Engineer: The target is an SRPBCC family protein from Paracoccaceae, with this sequence: MKFSNRVDVALPADQLFEQLTDIPALERAAMKKGVVMHRLDSLPEKGAGMSWDVGFRLRGKPRQMIVDVARYEAPARIDYCGTSSGFELTLVLEFTALAPRRSRMATLLEIKPRTLGGRLLLQSARLGRANLDRRYDERIKSFLRDLESRAA

The starting design is a 72-residue minibinder: SIPFDFDDPDFRRRMYRYFRRTFLRLLPEEGPDDPEELRRHLDEFYDAWDIFSSGGYADEIFIFSDIHFGLL

Predicted structure:
């Protein structure tokens, strides 16, 4: 199951990439929301092979995911992979300069089931596909509007 | 778009029948050959149904992007 969008952002492409890949800021924001992130790699710089053990709660239940950076091509692209008990996930972010202070972010979220329950859930969720597509697009746009306002 | 209304008993029953048929279609042609395997399959079914019928399936789908974008 795949979700994608493209959004034009009033920021330079390299600045947008840097803000979306600010690992210390992401870890701080996650901690404020009760997400526990434990770094698994020992790489000295940002790049492919960065990895985390991520713990969180979803509807009161504890969840765990292993997250890694599968591809890192600053300032144009980053690929995240996640593995949970029920799902295997991929998030691809691509950044294109449209003008000196304007860029486009393209996103692709792919979700693959790992269990029978995961298959059942994703196949049944397809009945509400249009609503899921709208929520994905709205979530990304809401984030980017907030990002633009902070950078101004 | 058609909203999912799990508070409507008729809608809930129709969706449960769909969910059960989909589950049966995903099972191996031969049924479970021991009680513990049957229990695991039933546990997976009811766990998935609880997520789906509570409206929480979108949260399960978008959790990975939400973590990345700080939208939890």
């Amino acid at each position: 199951m795949k979700f994608s969008n493209r959004v034009d952002v009033a920021l330079p492409a390299d600045q947008l990439f840097e803000q979306l890949t600010d690992i210390p800021a992401l870890e701080r924001a996650a901690m404020k929301k009760g997400v526990v992130m434990h770094r698994l790699d020992s790489l000295p710089e940002k790049g492919a092979g960065m990895s985390w053990d991520v713990g969180f709660r979803l509807r009161g239940k504890p969840r765990q995911m292993i997250v890694d950076v599968a591809r890192y091509e600053a300032p144009a692209r980053i690929d995240y992979c996640g593995t949970s008990s029920g799902f295997e996930l991929t998030l691809v972010l691509e950044f294109t300069a449209l003008a000196p202070r304007r860029s486009r972010m393209a996103t692709l979220l792919e979700i693959k089931p790992r269990t029978l329950g995961g298959r059942l859930l994703l196949q049944s969720a397809r009945l509400g596909r249009a609503n899921l597509d709208r929520r994905y697009d709205e979530r990304i746009k809401s984030f980017l509007r907030d990002l633009e306002s902070r950078a101004a | 778009s058609i909203p999912f209304d799990f508070d409507d008993p008729d809608f809930r029953r129709r969706m449960y029948r769909y969910f059960r048929r989909t589950f049966l279609r995903l099972l191996p042609e031969e049924g479970p050959d021991d009680p513990e395997e049957l229990r695991r399959h039933l546990d997976e079914f009811y766990d998935a149904w609880d997520i789906f019928s509570s409206g929480g399936y979108a949260d399960e789908i978008f959790i990975f992007s939400d973590i990345h974008f700080g939208l939890l």

How does it sit?

Analyst: The structures and outcomes here are all computed, so any statement about binding is a prediction from a modeled interface. The binder's first two helices lie against a helical stretch of the target that includes L116, L120, L121, S124 and L127. Its third helix runs between the target's strands and helices, placing I61, F62, F64 and F69 among largely nonpolar side chains. The best design so far serves as the template for each trial.

Engineer: What does Y18V do in the binder's first helix?

Analyst: By the model, the design is about as likely to bind as before. Tyrosine rests on target S124 and L127, while the shorter valine only grazes L127. The ring's contacts seem dispensable, but removing them gains nothing, so the template stays.

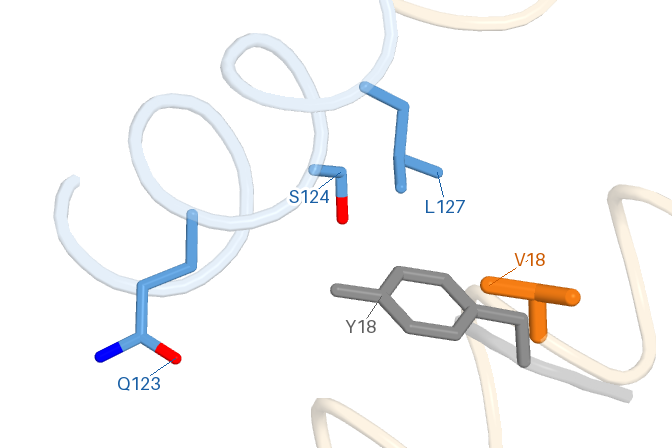
Y18V beside target Q123, S124 and L127, with the old side chain gray, the new one orange and the target's residues blue. Each close-up shows one of several predicted models, with close polar atoms joined by dashes; the text goes by what most predictions agree on, which may be fewer bonds.

Engineer: And L26Y, further along that helix?

Analyst: The model makes that less likely to bind. Leucine touches target L116, R119 and L120, and tyrosine keeps only the last two. A branched aliphatic side chain probably fits here better than a long, flat ring.

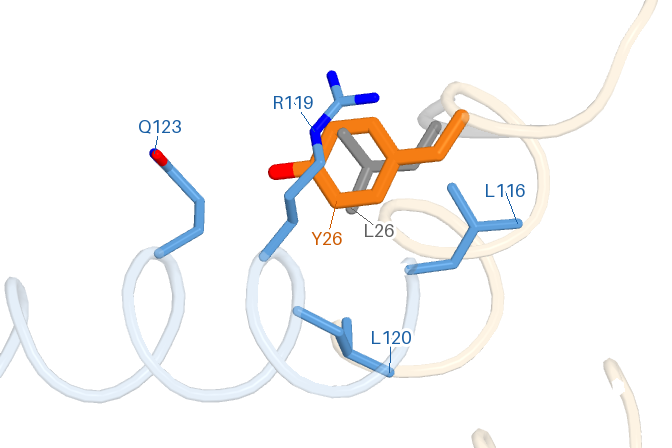
L26Y with target L116, R119, L120 and Q123.

Engineer: What about L27E/L71A, in a loop and the third helix?

Analyst: Binding becomes far less likely, by the model. Binder L27 brushes target L116, whereas glutamate finds no lasting partner. Alanine at 71 still touches target R139, as leucine does. Elsewhere, binder F4 and M15 lose target L127, and Y18 loses target S124, suggesting that the first helix shifts. Neither change can be blamed separately.

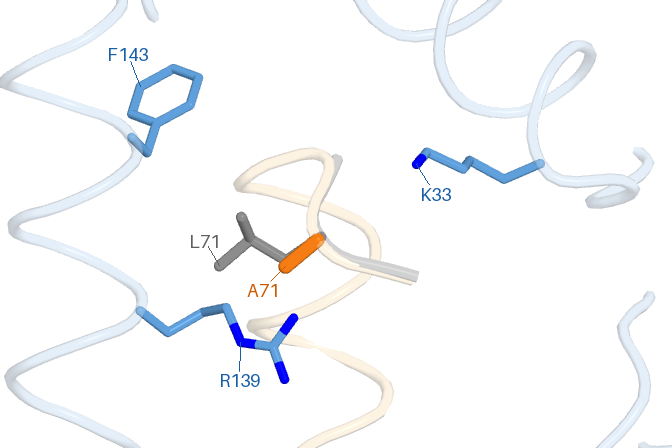
L71A with target K33, R139 and F143.

Engineer: How does H41Y/I67L fare, in the second and third helices?

Analyst: It is more likely to bind, by the model, and becomes the template. Each position keeps its partner, target L116 for 41 and target F56 for 67. Nearby, binder A58 and F62 gain contact with target R135, and binder D66 forms a salt bridge to it, though L71 leaves target R139. The third helix may settle differently, but the credit belongs to the pair.

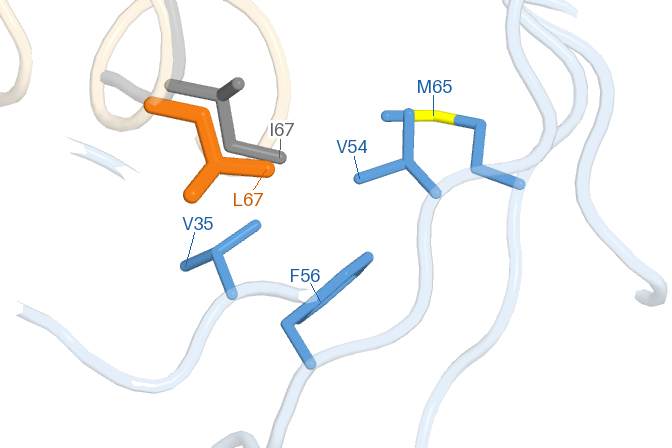
I67L with target V35, V54, F56 and M65.

Engineer: What happens with I63M in the third helix?

Analyst: The model rates it more likely to bind, so it is carried forward too. Isoleucine touches target F56 and L58; methionine keeps L58 and trades F56 for L89. Its longer, unbranched side chain plausibly reaches further across the nonpolar strands. Binder S1 also gains hydrogen bonds to the backbone of target R129 and A130, while the salt bridges from binder E60 to target R59 and from D66 to target R135 disappear.

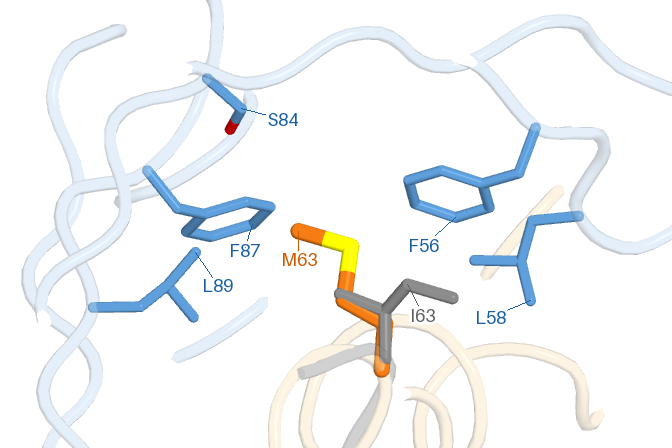
I63M with target F56, L58, F87 and L89.

Engineer: And E60W, in the same helix?

Analyst: That design is less likely to bind, by the model. Tryptophan retains target L58 and L121 and adds G86 and F87, but gives up glutamate's salt bridge to target R63. Binder D47 pairs with that arginine instead, and S1 loses its hold on the target. The extra nonpolar contact apparently does not repay those losses.

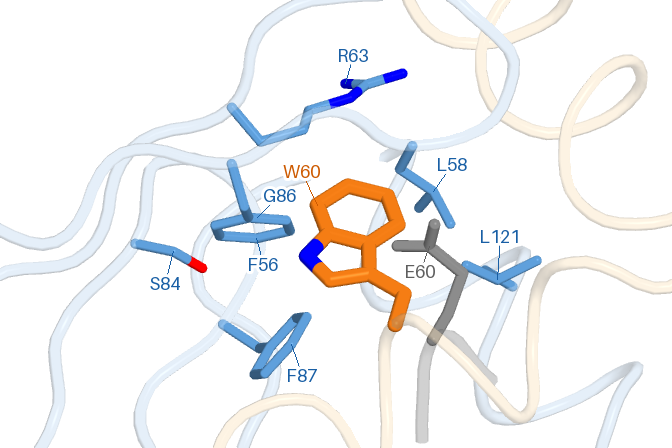
E60W with target L58, R63, G86, F87 and L121.

Engineer: What does F52D do in the second helix?

Analyst: It leaves the design far less likely to bind, by the model. Phenylalanine lies against target L121 and S124. Aspartate hydrogen-bonds to S124 but abandons L121, and the binder's S1 contacts go as well. One hydrogen bond is probably poor compensation for putting a charge where a ring covers a leucine.

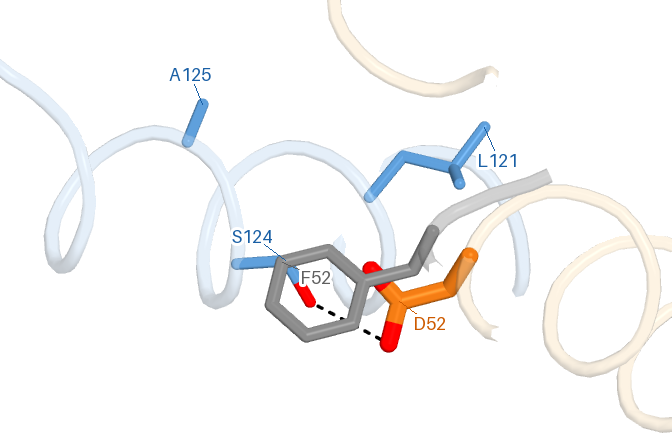
F52D with target L121, S124 and A125.

Engineer: What about Y41L?

Analyst: The modeled likelihood of binding is essentially unchanged, and the template keeps tyrosine. The ring rests on target L116, which leucine scarcely reaches, so that contact seems to matter little. This hints that I67L contributes to the earlier paired gain, without isolating it.

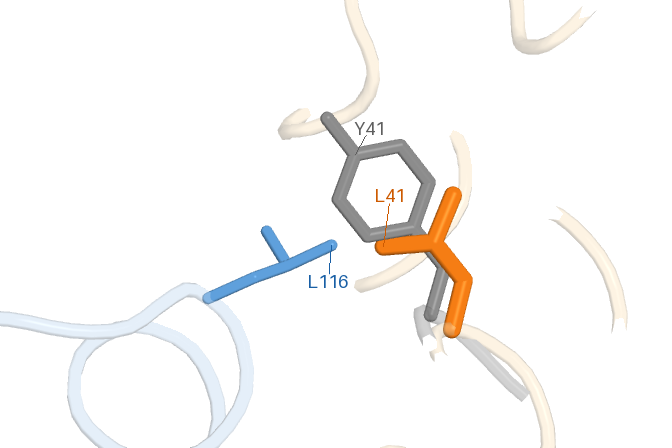
Y41L beside target L116.

Engineer: How about F62W in the third helix?

Analyst: By the model, it is far less likely to bind. Phenylalanine sits among target F3, L132, R135, Y136 and R139. With tryptophan, no reliable bound arrangement emerges, so there are no new contacts to read. A reasonable inference is that the site has no room for the larger ring system.

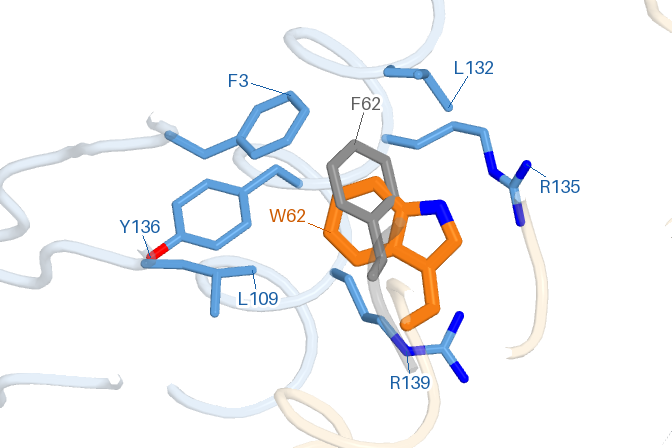
F62W with target F3, L132, R135, Y136 and R139.

Engineer: And F64M?

Analyst: This one is more likely to bind, by the model, and becomes the template. Methionine keeps phenylalanine's contacts with target M65, V67, Y80, C81, G82 and L89, while letting go of T90, L91 and L109. The shrinking contact does not itself explain the gain. A slimmer, flexible side chain may fit against these strands with less strain.

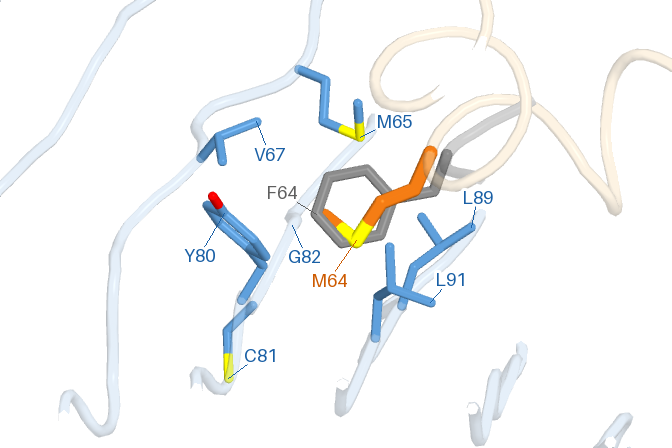
F64M with target M65, V67, Y80, C81, G82, L89 and L91.

Engineer: What does D47E do in the second helix?

Analyst: The design is neither more nor less likely to bind, by the model. Aspartate has no consistent partner, and the longer glutamate only skims target R63. Opposite charges are near each other, but no salt bridge forms. The template stays.

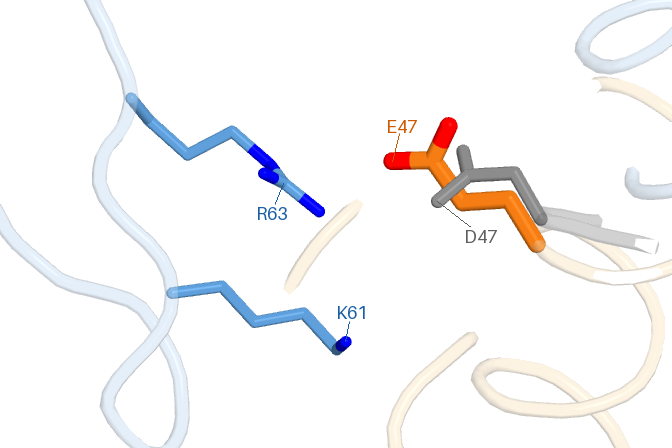
D47E with target K61 and R63.

Engineer: And its neighbor, with A48K?

Analyst: The model finds binding far less likely. Alanine sits against target G117; lysine keeps that contact and adds target L121, while the binder's S1 contacts vanish. Glycine lets a neighboring helix approach closely, so a long, charged side chain probably crowds a spot suited to a methyl group.

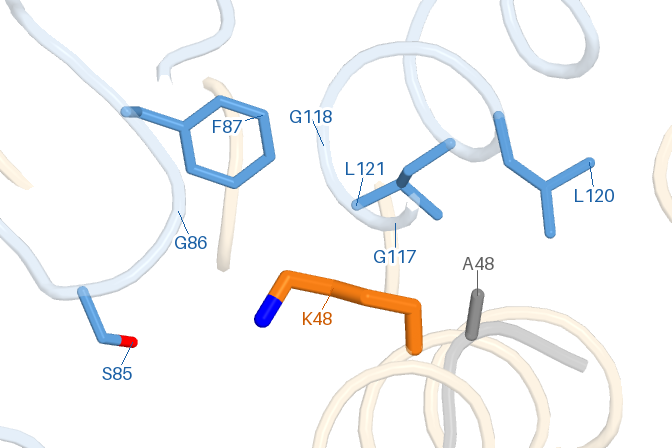
A48K with target F87, G117, G118, L120 and L121.

Engineer: What if M63I restores the original residue there?

Analyst: The result is less likely to bind, by the model. In this template methionine touches target F56, L58, M65 and L89, and isoleucine keeps all but L89. Binder S1 and I2 also lose hydrogen bonds to the target's backbone. Both directions of this swap favor methionine, supporting the idea that reaching L89 helps.

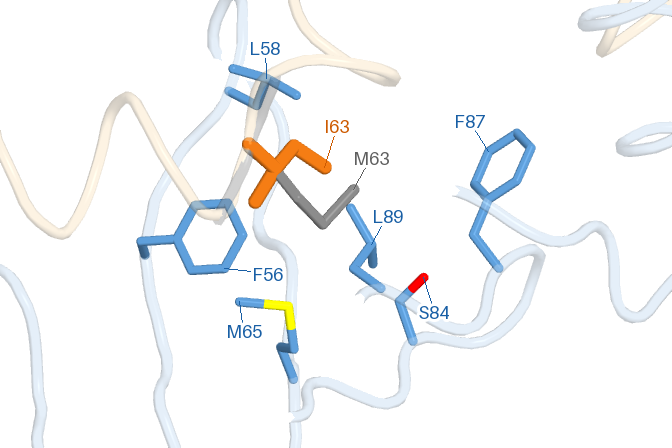
M63I with target F56, L58, M65 and L89.

Engineer: How does I61W fare in the third helix?

Analyst: It is far less likely to bind, according to the model. Isoleucine nestles against target F3, I111 and L122. Tryptophan keeps I111 and L122, loses F3, and spreads toward F87, L121 and A125; binder S1 again comes away. The bulky ring probably cannot occupy the same space and displaces its surroundings.

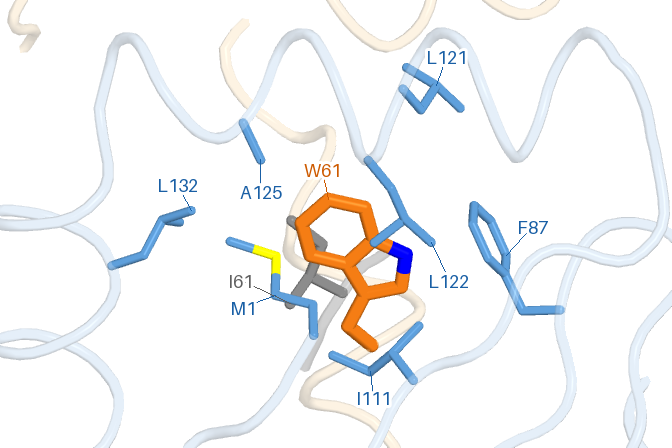
I61W with target F87, I111, L121, L122 and A125.

Engineer: What about A48K/M64L?

Analyst: By the model, that combination is far less likely to bind. Alanine's contact with target G117 and methionine's with the strands around target Y80 and L89 have no counterparts to inspect, because the binder gets no dependable placement. A48K is already very costly alone, so this says little about leucine at 64.

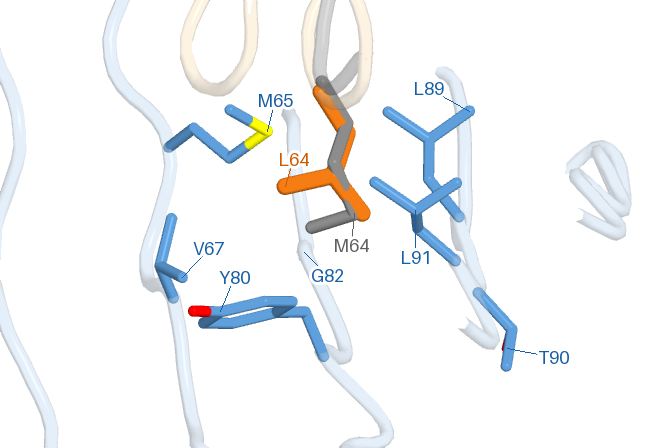
M64L with target M65, V67, Y80, G82 and L89.

Engineer: And A48K/A58P?

Analyst: Here too the model makes binding far less likely. Lysine touches target G117 and L121 and lies near target R63, where like charges could repel. At 58, in the third helix, proline sits more firmly on target L132 and R135 than alanine does. It does not rescue the lysine, and its own effect remains unknown.

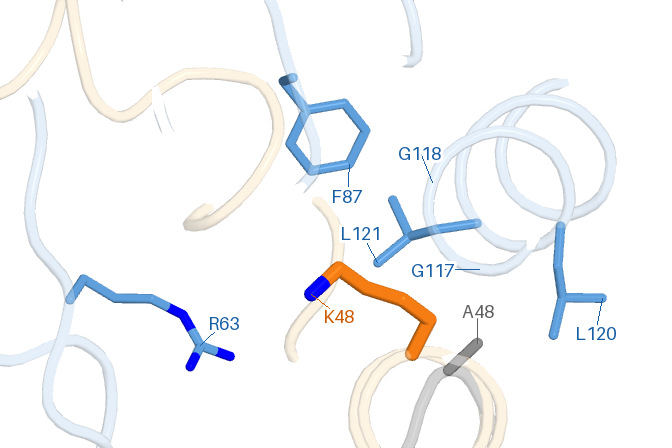
A48K with target R63, G117, L120 and L121.

Engineer: What does G56N do, early in the third helix?

Analyst: The design becomes less likely to bind, by the model. Glycine only brushes target R59, while asparagine rests against it and forms a hydrogen bond. The local contacts therefore do not explain the decline. Binder S1 and I2 lose hydrogen bonds to the target's backbone, and glycine's conformational freedom may help position this helix.

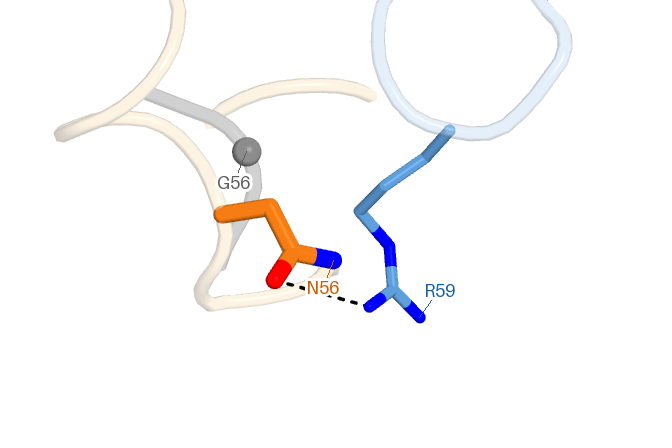
G56N beside target R59.

Engineer: And F4Y, in the binder's N-terminal loop?

Analyst: Less likely to bind, by the model. Tyrosine keeps phenylalanine's contacts with target L127 and G128 and adds hydrogen bonds to the backbone of target S124 and G128. Nothing in those contacts accounts for the loss, though taking a hydroxyl out of water may cost more than the bonds return.

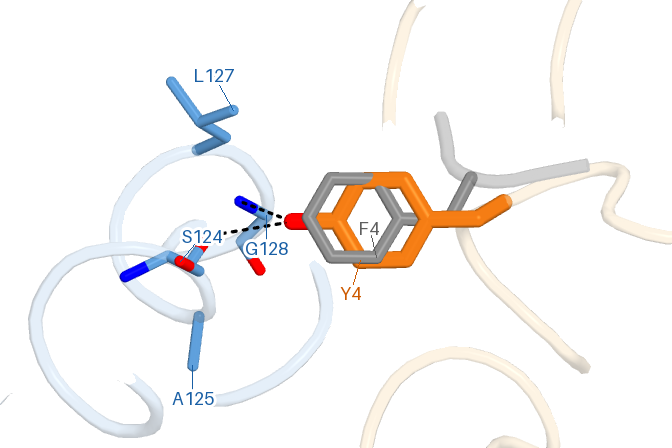
F4Y with target S124, A125, L127 and G128.

Engineer: Which design comes out best overall?

Analyst: The one carrying H41Y/I63M/M64 is the template after F64M, with I67L retained; relative to the start, its changes are H41Y/I63M/F64M/I67L. The model rates it far more likely to bind than the start and is confident in its interface. Its sequence is: SIPFDFDDPDFRRRMYRYFRRTFLRLLPEEGPDDPEELRRYLDEFYDAWDIFSSGGYADEIFMMSDLHFGLL

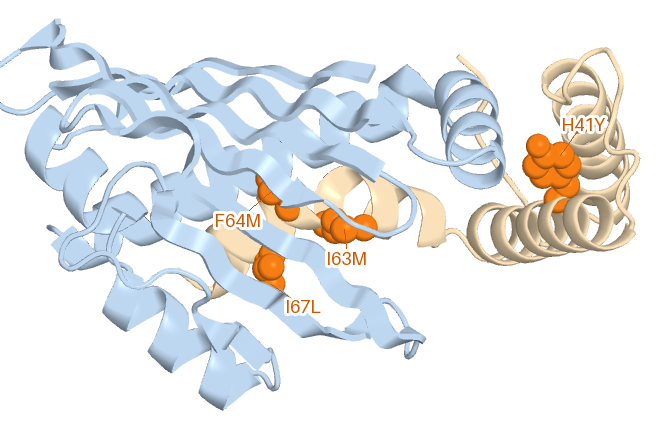
The final complex, with the target pale blue, the binder pale orange and the side chains that differ from the start as orange spheres.

Engineer: What does this target want from a binder?

Analyst: The predictions favor a closely fitted, nonpolar third helix. They prefer binder I61 against target F3, I111 and L122, and F62 against target F3, L132 and Y136, with tryptophan strongly disfavored at both. Flexible methionines suit binder positions 63 and 64, along the strands around target M65 and L89. Binder L67 and F69 extend this surface, though leucine arrives only in a pair and position 69 is untested.

Against the target's helical face, the predictions favor a small residue at binder 48 opposite target G117, phenylalanine at 52 over target L121, and leucine at 26 beside target L116 and L120. They also favor keeping binder E60 paired with target R63, along with G56 and F4. Binder positions 18, 41 and 47 tolerate the substitutions tried.

They argue against bulk in fitted sites, charge at binder 48 or 52, and counting on an added hydrogen bond to improve a design. At this interface, a side chain's fit appears to matter more than how much of the target it touches.